# Sequence changes in a minibinder designed against TsaE

The target was the tRNA threonylcarbamoyladenosine biosynthesis protein TsaE from Spirochaetota.

Target sequence: MNKSFISKSVEDTFNIGKSLATDVKPGDVFLISGSLGAGKSVLIRGIAYGLGVEEDLPSPTYTLVNEYSGKYKIYHFDFYRVEDPYELYEIGFEEYIYSDAVSFIEWPSKCGDMTPVDAIVVEINLRGDEREIHITWKK

Starting binder sequence: SGLTFEENVEELLEILRARGLSPEFLEKMRRIMLANAGSEELQRLVAEAVEGQRVLNDPAASEDEKDAAIEKWAEWRRAYGRLLRRQKELERQ

Backbone model:
């Protein structure tokens, strides 16, 4: 299943994220790609809000992973600064993505082949002043 | 092919090893799945995930066949996640 959206603002991106929350299942892994400033963390915050997490979810660029609780246990990863794949093993990444928690991964190219084949792929592309958000939801 | 549950588990673990999962984690997965060998659901899901990978590797497979294979992986992974949570609960007792 594919979904596509055009976002005209930060608020639009947040609300798009919120609308996706009803489709989230235990164990879902979201691979979120886009340039710096494309709205990845805003989209993630929208989804997490729809799952009952009202606190902010700043990108964990230095800590690599933060944990939250809502309808599900939620892990938020940011791999922007990852240069050595061994860092993924050090944080126990495989344990997170093979759990029944919901994971959001920024900069997912850093994970190589480790992510599940059923991971949900999200691409946020700049389109002038707008964003095109494309979601490949396997179901 | 008439693979046993144990043989299907080993095939699944080899697929995951090739994707970069560590030996330590794979051994934990083995223990959890084999401890649940009496579950007909788990036996089916593991076998279907292994067959699903064969379909994903087949360049002649249709888009619909690949989508179904990915769904079989999703079903197995959700079942495994429930077993992992249950195992952690037992360890706290």
């Amino acid at each position: 299943m594919n979904k596509s959206f055009i976002s005209k603002s930060v608020e639009d991106t947040f609300n798009i994220g919120k609308s996706l929350a009803t489709d989230v299942k235990p164990g879902d892994v979201f691979l979120i790609s886009g340039s710096l400033g494309a709205g990845k963390s805003v989209l993630i915050r929208g989804i997490a809000y729809g799952l009952g997490v009202e606190e902010d979810l700043p990108s964990p660029t230095y800590t690599l992973v933060n944990e939250y609780s809502g309808k599900y246990k939620i892990y938020h990863f940011d791999f922007y600064r990852v240069e050595d794949p061994y860092e993924l093993y050090e944080i126990g990444f495989e344990e997170y993505i093979y759990s029944d928690a919901v994971s959001f991964i920024e900069w997912p190219s850093k994970c190589g082949d480790m992510t599940p084949v059923d991971a949900i792929v999200v691409e946020i592309n700049l389109r002038g002043d707008e964003r095109e958000i494309h979601i490949t939801w396997k179901k | 092919s008439g693979l046993t549950f144990e043989e299907n588990v080993e095939e699944l673990l080899e697929i995951l090893r090739a994707r970069g999962l560590s030996p330590e984690f794979l051994e934990k997965m083995r223990r959890i799945m084999l401890a649940n060998a009496g579950s007909e659901e788990l036996q089916r899901l593991v076998a279907e995930a292994v067959e699903g990978q064969r379909v994903l590797n087949d360049p002649a497979a249709s888009e619909d066949e690949k989508d179904a294979a990915i769904e079989k992986w999703a079903e197995w992974r959700r079942a495994y996640g429930r077993l992992l949570r249950r195992q952690k609960e037992l360890e706290r007792q």

Every structure and every effect on binding described here was predicted by computation, not measured.

## Round 1: L21T and L84E

Binder Leu21, in a loop, lay against target Tyr98, and binder Leu84, in helix 4, against target Ser99. Together, L21T and L84E were predicted to be tolerated, but brought no gain, so the starting design remained the parent sequence. Thr21 only grazed target Glu94, and Glu84 sat near the like charge of target Glu95. Neither leucine therefore seemed indispensable.

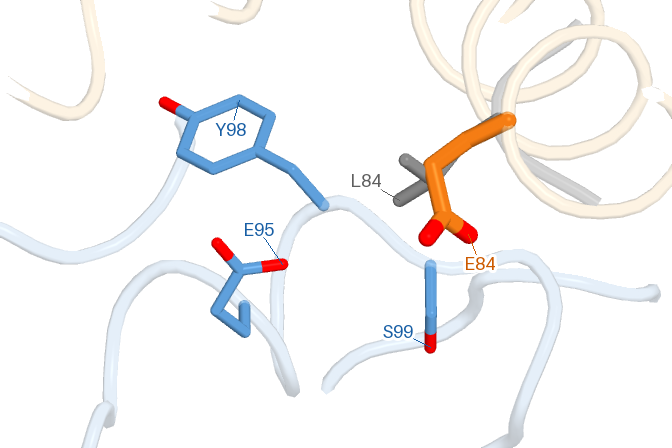
L84E beside target Glu95, Tyr98 and Ser99, with the old side chain in gray, the new one in orange and target residues in blue. Dashes in these pictures mark polar contacts in a single prediction; a bond that most other predictions lack is treated as absent in the text.

## Round 2: L56D and R85Y

Binder Leu56, in helix 3, touched target Val117, while binder Arg85 formed a salt bridge with target Asp100. Predicted affinity was far lower with L56D and R85Y, and both were discarded. No reliable binding arrangement emerged. A carboxylate beside valine and the loss of a charge pair were both plausible causes.

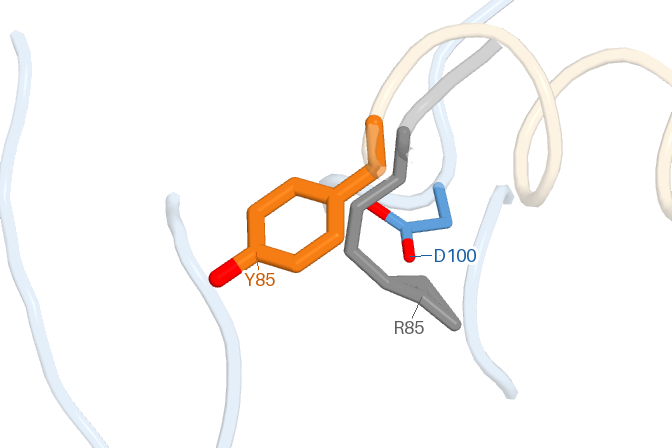
R85Y with target Asp100.

## Round 3: Y80F and R82N

In binder helix 4, Tyr80 rested on target Tyr98, and Arg82 had no stable partner on the target. The combination of Y80F and R82N was predicted to be advantageous and became the parent sequence. Phe80 kept the Tyr98 contact, Asn82 brushed target Asp100, and binder Leu84 and Lys88 gained contacts with target Glu95. Removing a hydroxyl may have suited the nonpolar cluster around Tyr98, although neither change was tested alone.

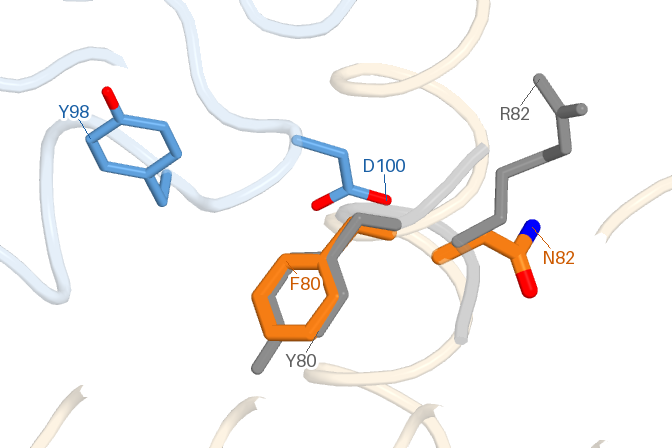
Y80F and R82N with target Tyr98 and Asp100.

## Round 4: I70K and A74R

Binder Ile70 contacted target Asp118 and Lys138, and binder Ala74, one helical turn along, also met Asp118. The modelled interface deteriorated sharply with I70K and A74R, which were not kept. The complex could not be modelled with confidence. Although positive charges might seem suited to Asp118, the long side chains may have been crowded, or repelled by Lys138.

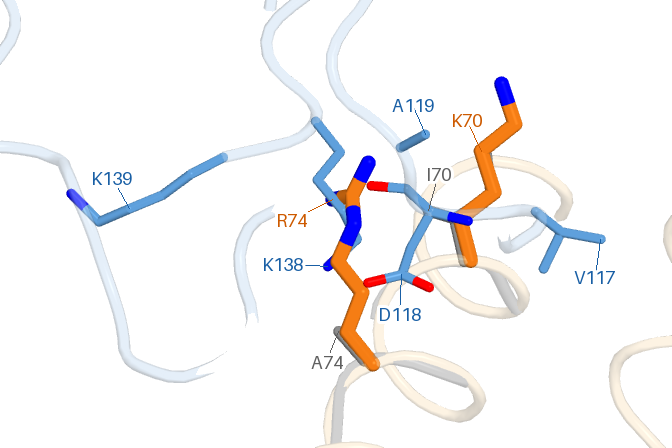
I70K and A74R, overlaid on the parent's pose, with target Val117, Asp118 and Lys138.

## Round 5: S22N and L84I

Binder Ser22 lay against target Tyr89 and hydrogen-bonded to target Glu94 through both backbone and side chain. Binder Leu84 touched target Glu95 and Ser99. S22N with L84I was expected to hurt considerably and was dropped. Asn22 now barely reached target Asp113, Ile84 met target Tyr86, and binder Leu16 lost target Tyr98. These new partners suggested that the binder had shifted, perhaps because the serine's hydrogen bonds had helped to position it.

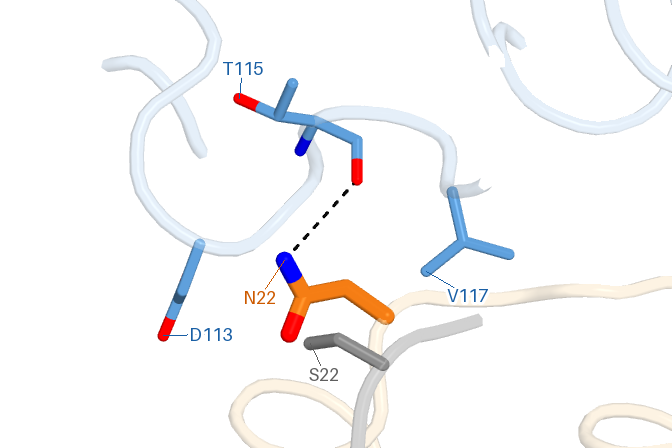
S22N with target Asp113, Thr115 and Val117, the old binder overlaid on the new pose.

## Round 6: K28R and A74M

Binder Lys28, in helix 2, made a salt bridge with target Glu95, and binder Ala74 sat against target Asp118. The predicted effect of K28R and A74M was strongly negative, so the parent sequence stood. The binder's placement became uncertain. Because arginine preserved the charge, suspicion fell on methionine: as in round 4, position 74 may have lacked room for a long side chain.

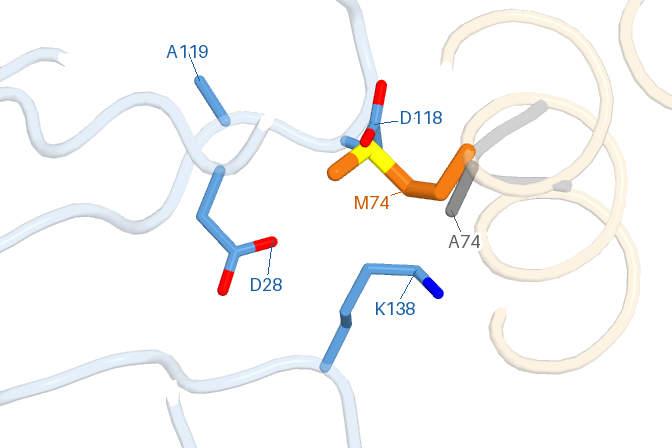
A74M, overlaid on the parent's pose, with target Asp28, Asp118, Ala119 and Lys138.

## Round 7: G20A and F25D

The backbone of binder Gly20 hydrogen-bonded to target Tyr89, and binder Phe25 lay across target Glu94, Glu95 and Tyr98. G20A and F25D were predicted to be severely damaging and were rejected. No dependable complex was obtained. Aspartate would have replaced a packing ring with a negative charge beside the glutamates, and alanine may have strained a turn suited to glycine.

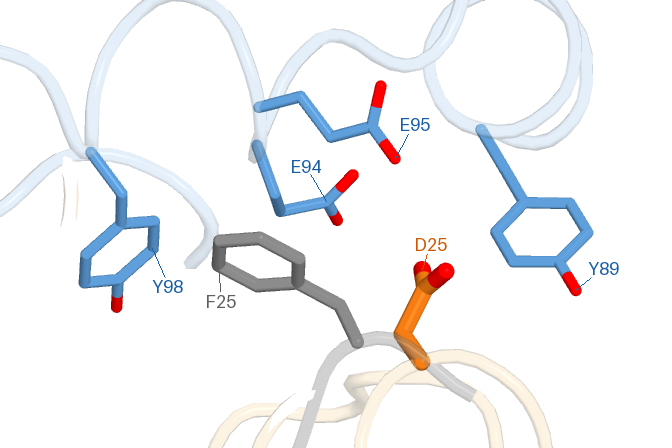
F25D with target Tyr89, Glu94, Glu95 and Tyr98.

## Round 8: G81E and K88M

Binder Gly81 skimmed target Tyr98, Ser99 and Asp100, while binder Lys88 formed a salt bridge with target Glu95. With G81E and K88M, predicted affinity fell steeply, and neither was retained. The model gave no trustworthy pose. Glutamate probably added bulk and negative charge near Asp100, and methionine could not have maintained the salt bridge.

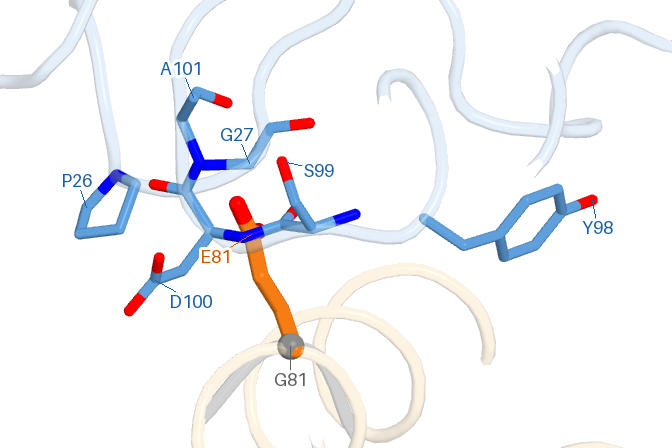
G81E, overlaid on the parent's pose, with target Tyr98, Ser99 and Asp100.

## Round 9: L21Y and E71S

Binder Leu21 touched target Tyr98, whereas binder Glu71 made no persistent target contact. L21Y and E71S were expected to hurt badly and were set aside. The binding geometry was left unresolved. Since the smaller threonine had been tolerated in round 1, a ring may have been too large at position 21, though an effect of Ser71 on the binder's helix could not be excluded.

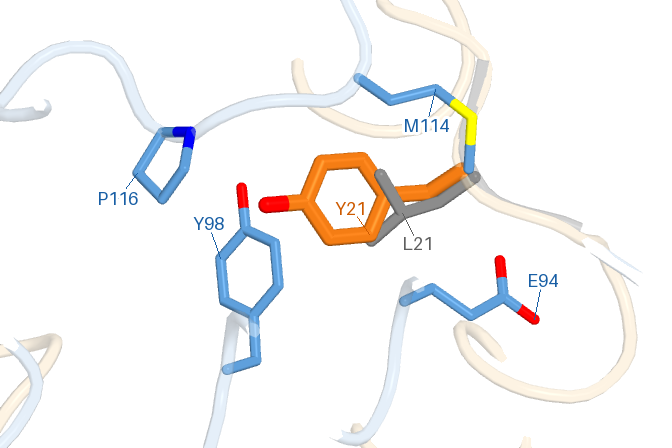
L21Y, overlaid on the parent's pose, with target Glu94, Tyr98, Met114 and Pro116.

## Round 10: Q53Y and N82Q

Binder Gln53, in helix 3, had only marginal contact with target Val117, as did binder Asn82 with target Asp100. The modelled interface improved with Q53Y and N82Q, and this variant became the parent sequence. Tyr53 packed against Val117, while Gln82 stayed peripheral. Binder Trp73 gained target Asp118, and binder Ile70 exchanged target Lys138 for Trp137, although binder Arg19 now approached the like charge of Lys138. Better covering of the nonpolar valine was a plausible explanation, but the changes were not separated.

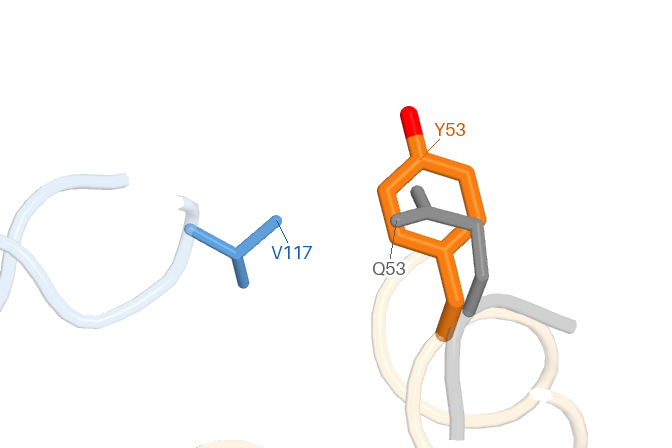
Q53Y with target Val117.

## Round 11: I70F and R78K

Binder Ile70 contacted target Asp118 and Trp137, and binder Arg78 lay against target Pro26 and the similarly charged Lys25. I70F with R78K had a large negative predicted effect and was not adopted. No convincing pose was found. The rigid ring may have fitted poorly where isoleucine had sat, or lysine may have failed to reproduce arginine's packing.

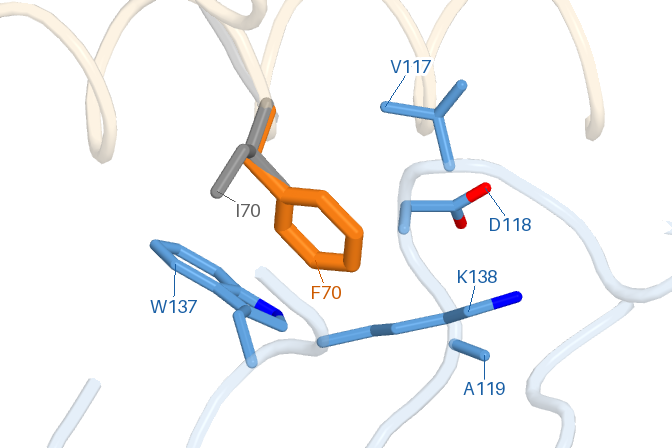
I70F, overlaid on the parent's pose, with target Asp118, Trp137 and Lys138.

## Round 12: L16Y and R85H

Binder Leu16, in helix 1, touched target Tyr98, and binder Arg85 was paired with target Asp100. Predicted affinity was much lower for L16Y and R85H, leaving the parent sequence in place. Tyr16 still met Tyr98, but binder Met29 lost that contact, and His85 scarcely reached Asp100. The shorter, mostly neutral histidine gave up the salt bridge, while tyrosine may have disturbed the packing around Tyr98.

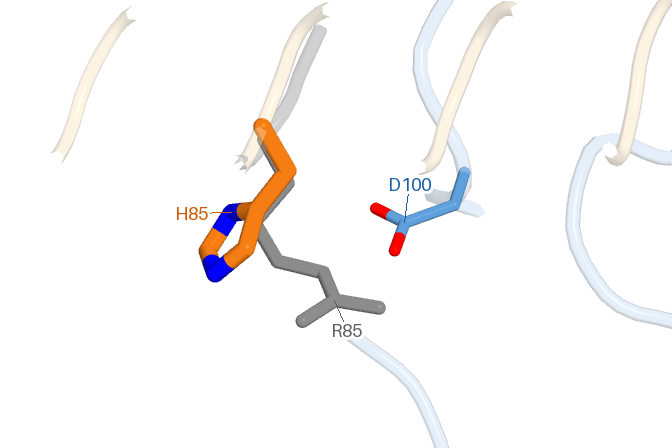
R85H with target Asp100.

## Round 13: L21V and W73Y

Binder Leu21 rested on target Tyr98, and binder Trp73 on target Val117 and Asp118. L21V and W73Y were predicted to be damaging and were not carried forward. Both new residues kept the same partners, but binder Arg19 lost its packing with target Asp113 and its backbone hydrogen bond to target Met114. Smaller side chains may have seated the binder less snugly, though the contacts did not show which change was responsible.

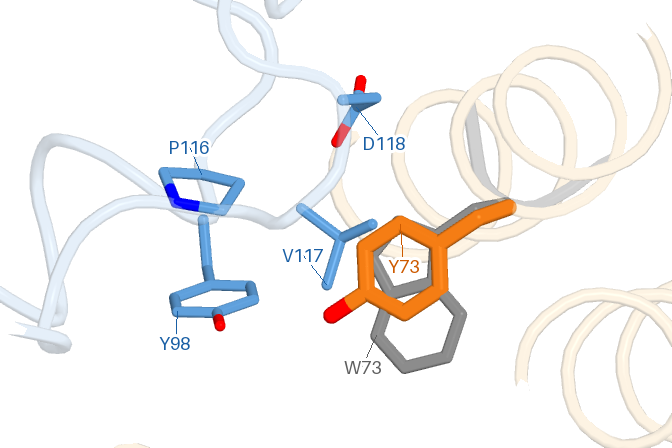
W73Y with target Tyr98, Pro116, Val117 and Asp118.

## Round 14: G20I and F25Y

Binder Gly20 made a backbone hydrogen bond to target Tyr89, next to where binder Phe25 covered target Glu94, Glu95 and Tyr98. The modelled interface deteriorated greatly with G20I and F25Y, and both were abandoned. The binder could not be placed reliably. Tyrosine was a conservative substitute, which suggested that the turn needed glycine, but these positions had also changed together in round 7, so the cause remained ambiguous.

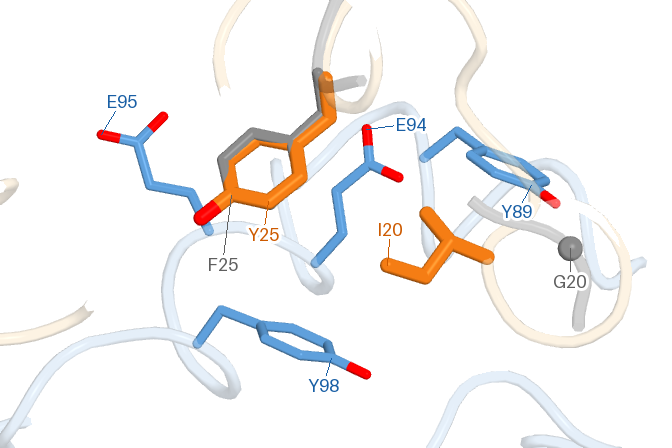
F25Y and G20I, overlaid on the parent's pose, with target Tyr89, Glu94, Glu95 and Tyr98.

## Round 15: K28E and D67M

Binder Lys28 formed a salt bridge with target Glu95, and binder Asp67 touched target Trp137. K28E and D67M were expected to hurt substantially and were discarded. No well-defined complex resulted. Charge reversal probably turned attraction to Glu95 into repulsion, while the contribution of Met67 was unknown.

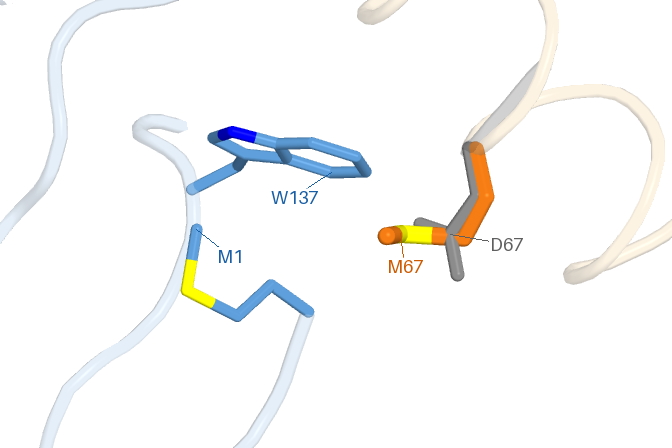
D67M, overlaid on the parent's pose, with target Met1 and Trp137.

## Round 16: L21F and R77W

Binder Leu21 and Arg77 both contacted target Tyr98. Arg77 also touched target Pro116, hydrogen-bonded to the backbone of target Gly27 and Ile97, and made a salt bridge with target Asp118. L21F with R77W was predicted to be highly damaging and was rejected. The pose became uncertain. Tryptophan could not have reproduced arginine's polar network, and a ring at position 21 may again have been too bulky.

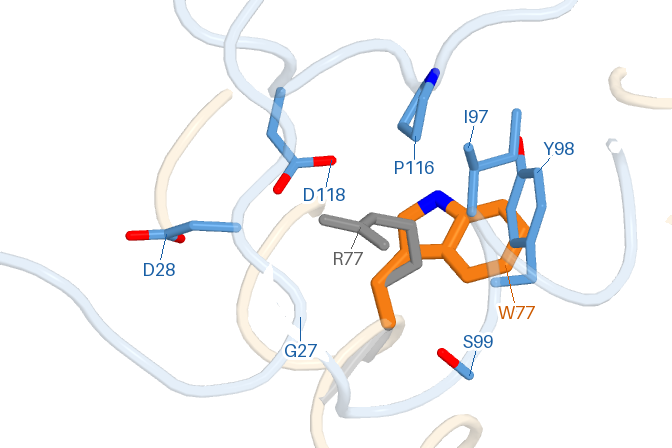
R77W, overlaid on the parent's pose, with target Gly27, Ile97, Tyr98, Pro116 and Asp118.

## Round 17: R19A and R78E

Binder Arg19 hydrogen-bonded to the backbone of target Asp113 and Thr115 and touched target Val117, while binder Arg78 lay against target Lys25 and Pro26. The predicted effect of R19A and R78E was markedly negative, and neither was kept. No credible arrangement was found. Both changes removed like-charge neighbours from target lysines, but any benefit was probably outweighed by losing the arginines' hydrogen bonds and packing.

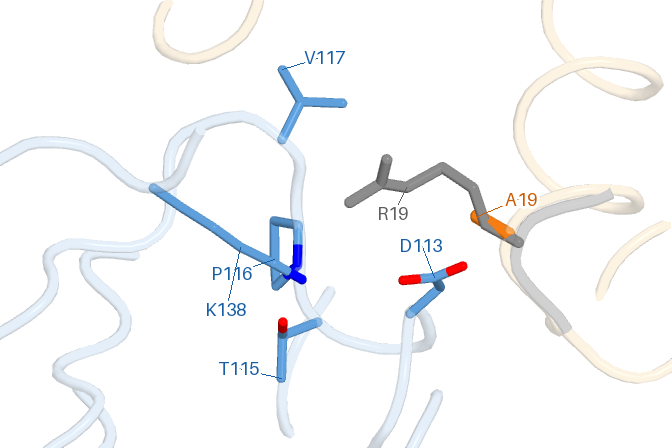
R19A, overlaid on the parent's pose, with target Asp113, Thr115, Val117 and Lys138.

## Round 18: L84F and R85K

Binder Leu84 touched target Glu95 and Ser99, and binder Arg85 formed a salt bridge with target Asp100. Predicted affinity was lower with L84F and R85K, so the parent sequence was retained. Phe84 kept the same partners and Lys85 preserved the salt bridge, while binder Ile70 slipped from target Trp137 to Lys138 and binder Arg78 lost target Pro26. The local contacts did not explain the decline.

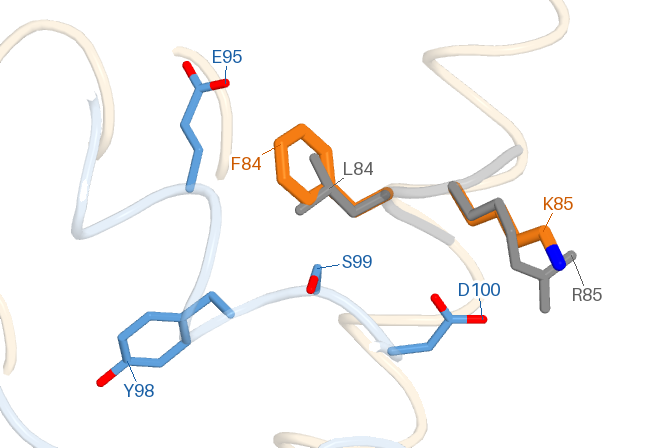
L84F and R85K with target Glu95, Tyr98, Ser99 and Asp100.

## Round 19: S22E and W73N

Binder Ser22 touched target Tyr89 and hydrogen-bonded to target Glu94, and binder Trp73 covered target Val117 and Asp118. S22E and W73N were expected to hurt and were not adopted. Glu22 kept the backbone hydrogen bond but replaced the side-chain one with a like charge beside Glu94. Asn73 touched only Val117, and binder Leu16 lost target Tyr98. Repulsion and reduced packing may both have contributed.

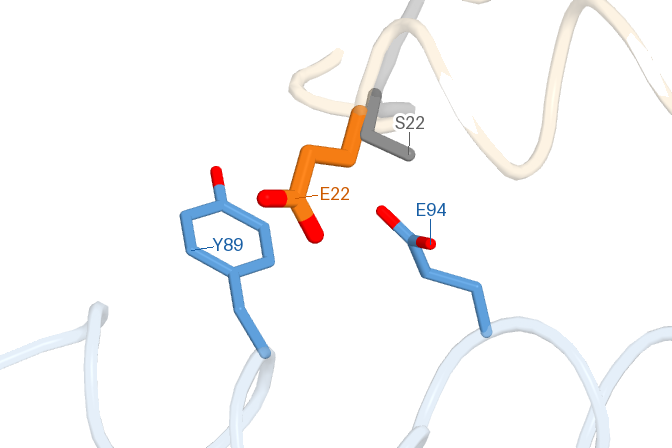
S22E with target Tyr89 and Glu94.

## The final design

The best design came from round 10 and differed from the start by Q53Y, Y80F and R82Q, the last reached through asparagine. Its predicted affinity was far higher than that of the starting design, and its interface was modelled with confidence.

Final binder sequence: SGLTFEENVEELLEILRARGLSPEFLEKMRRIMLANAGSEELQRLVAEAVEGYRVLNDPAASEDEKDAAIEKWAEWRRAFGQLLRRQKELERQ

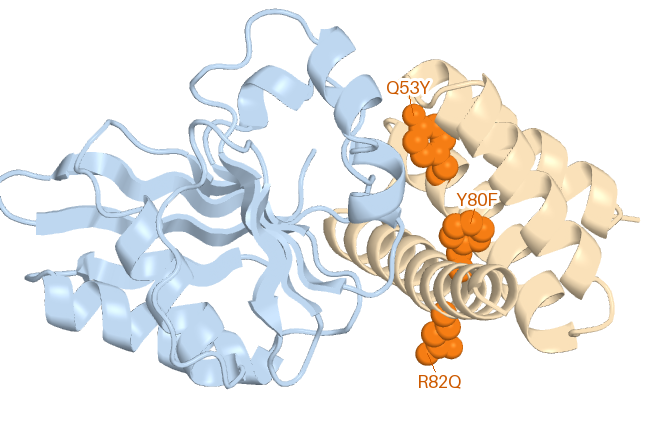
The final complex, with the target in pale blue, the binder in pale orange and side chains that differ from the start as orange spheres.

## What the predictions favored

Because changes came in pairs, preferences at single positions were inferences. The predictions favored a nonpolar cluster around target Tyr98, formed by binder Leu16, Leu21, Phe25, Met29, Trp76 and Phe80, and large aromatic side chains, binder Tyr53 and Trp73, against target Val117.

Polar contacts surrounded this packing. Binder Arg19 and Arg77 supplied hydrogen bonds to the target backbone, and binder Gly20 and Ser22 held target Tyr89 and Glu94 from a loop. The target's acidic residues favored positive partners: binder Lys28 and Lys88 for Glu95, Arg77 for Asp118 and Arg85 for Asp100.

The predictions argued against enlarging binder Gly20, Ala74 or Gly81, placing rings at binder positions 21 or 70, and shrinking Trp73. They also disfavored acidic side chains at binder positions 22, 25 and 28, facing target Glu94 and Glu95, although glutamate was tolerated at position 84.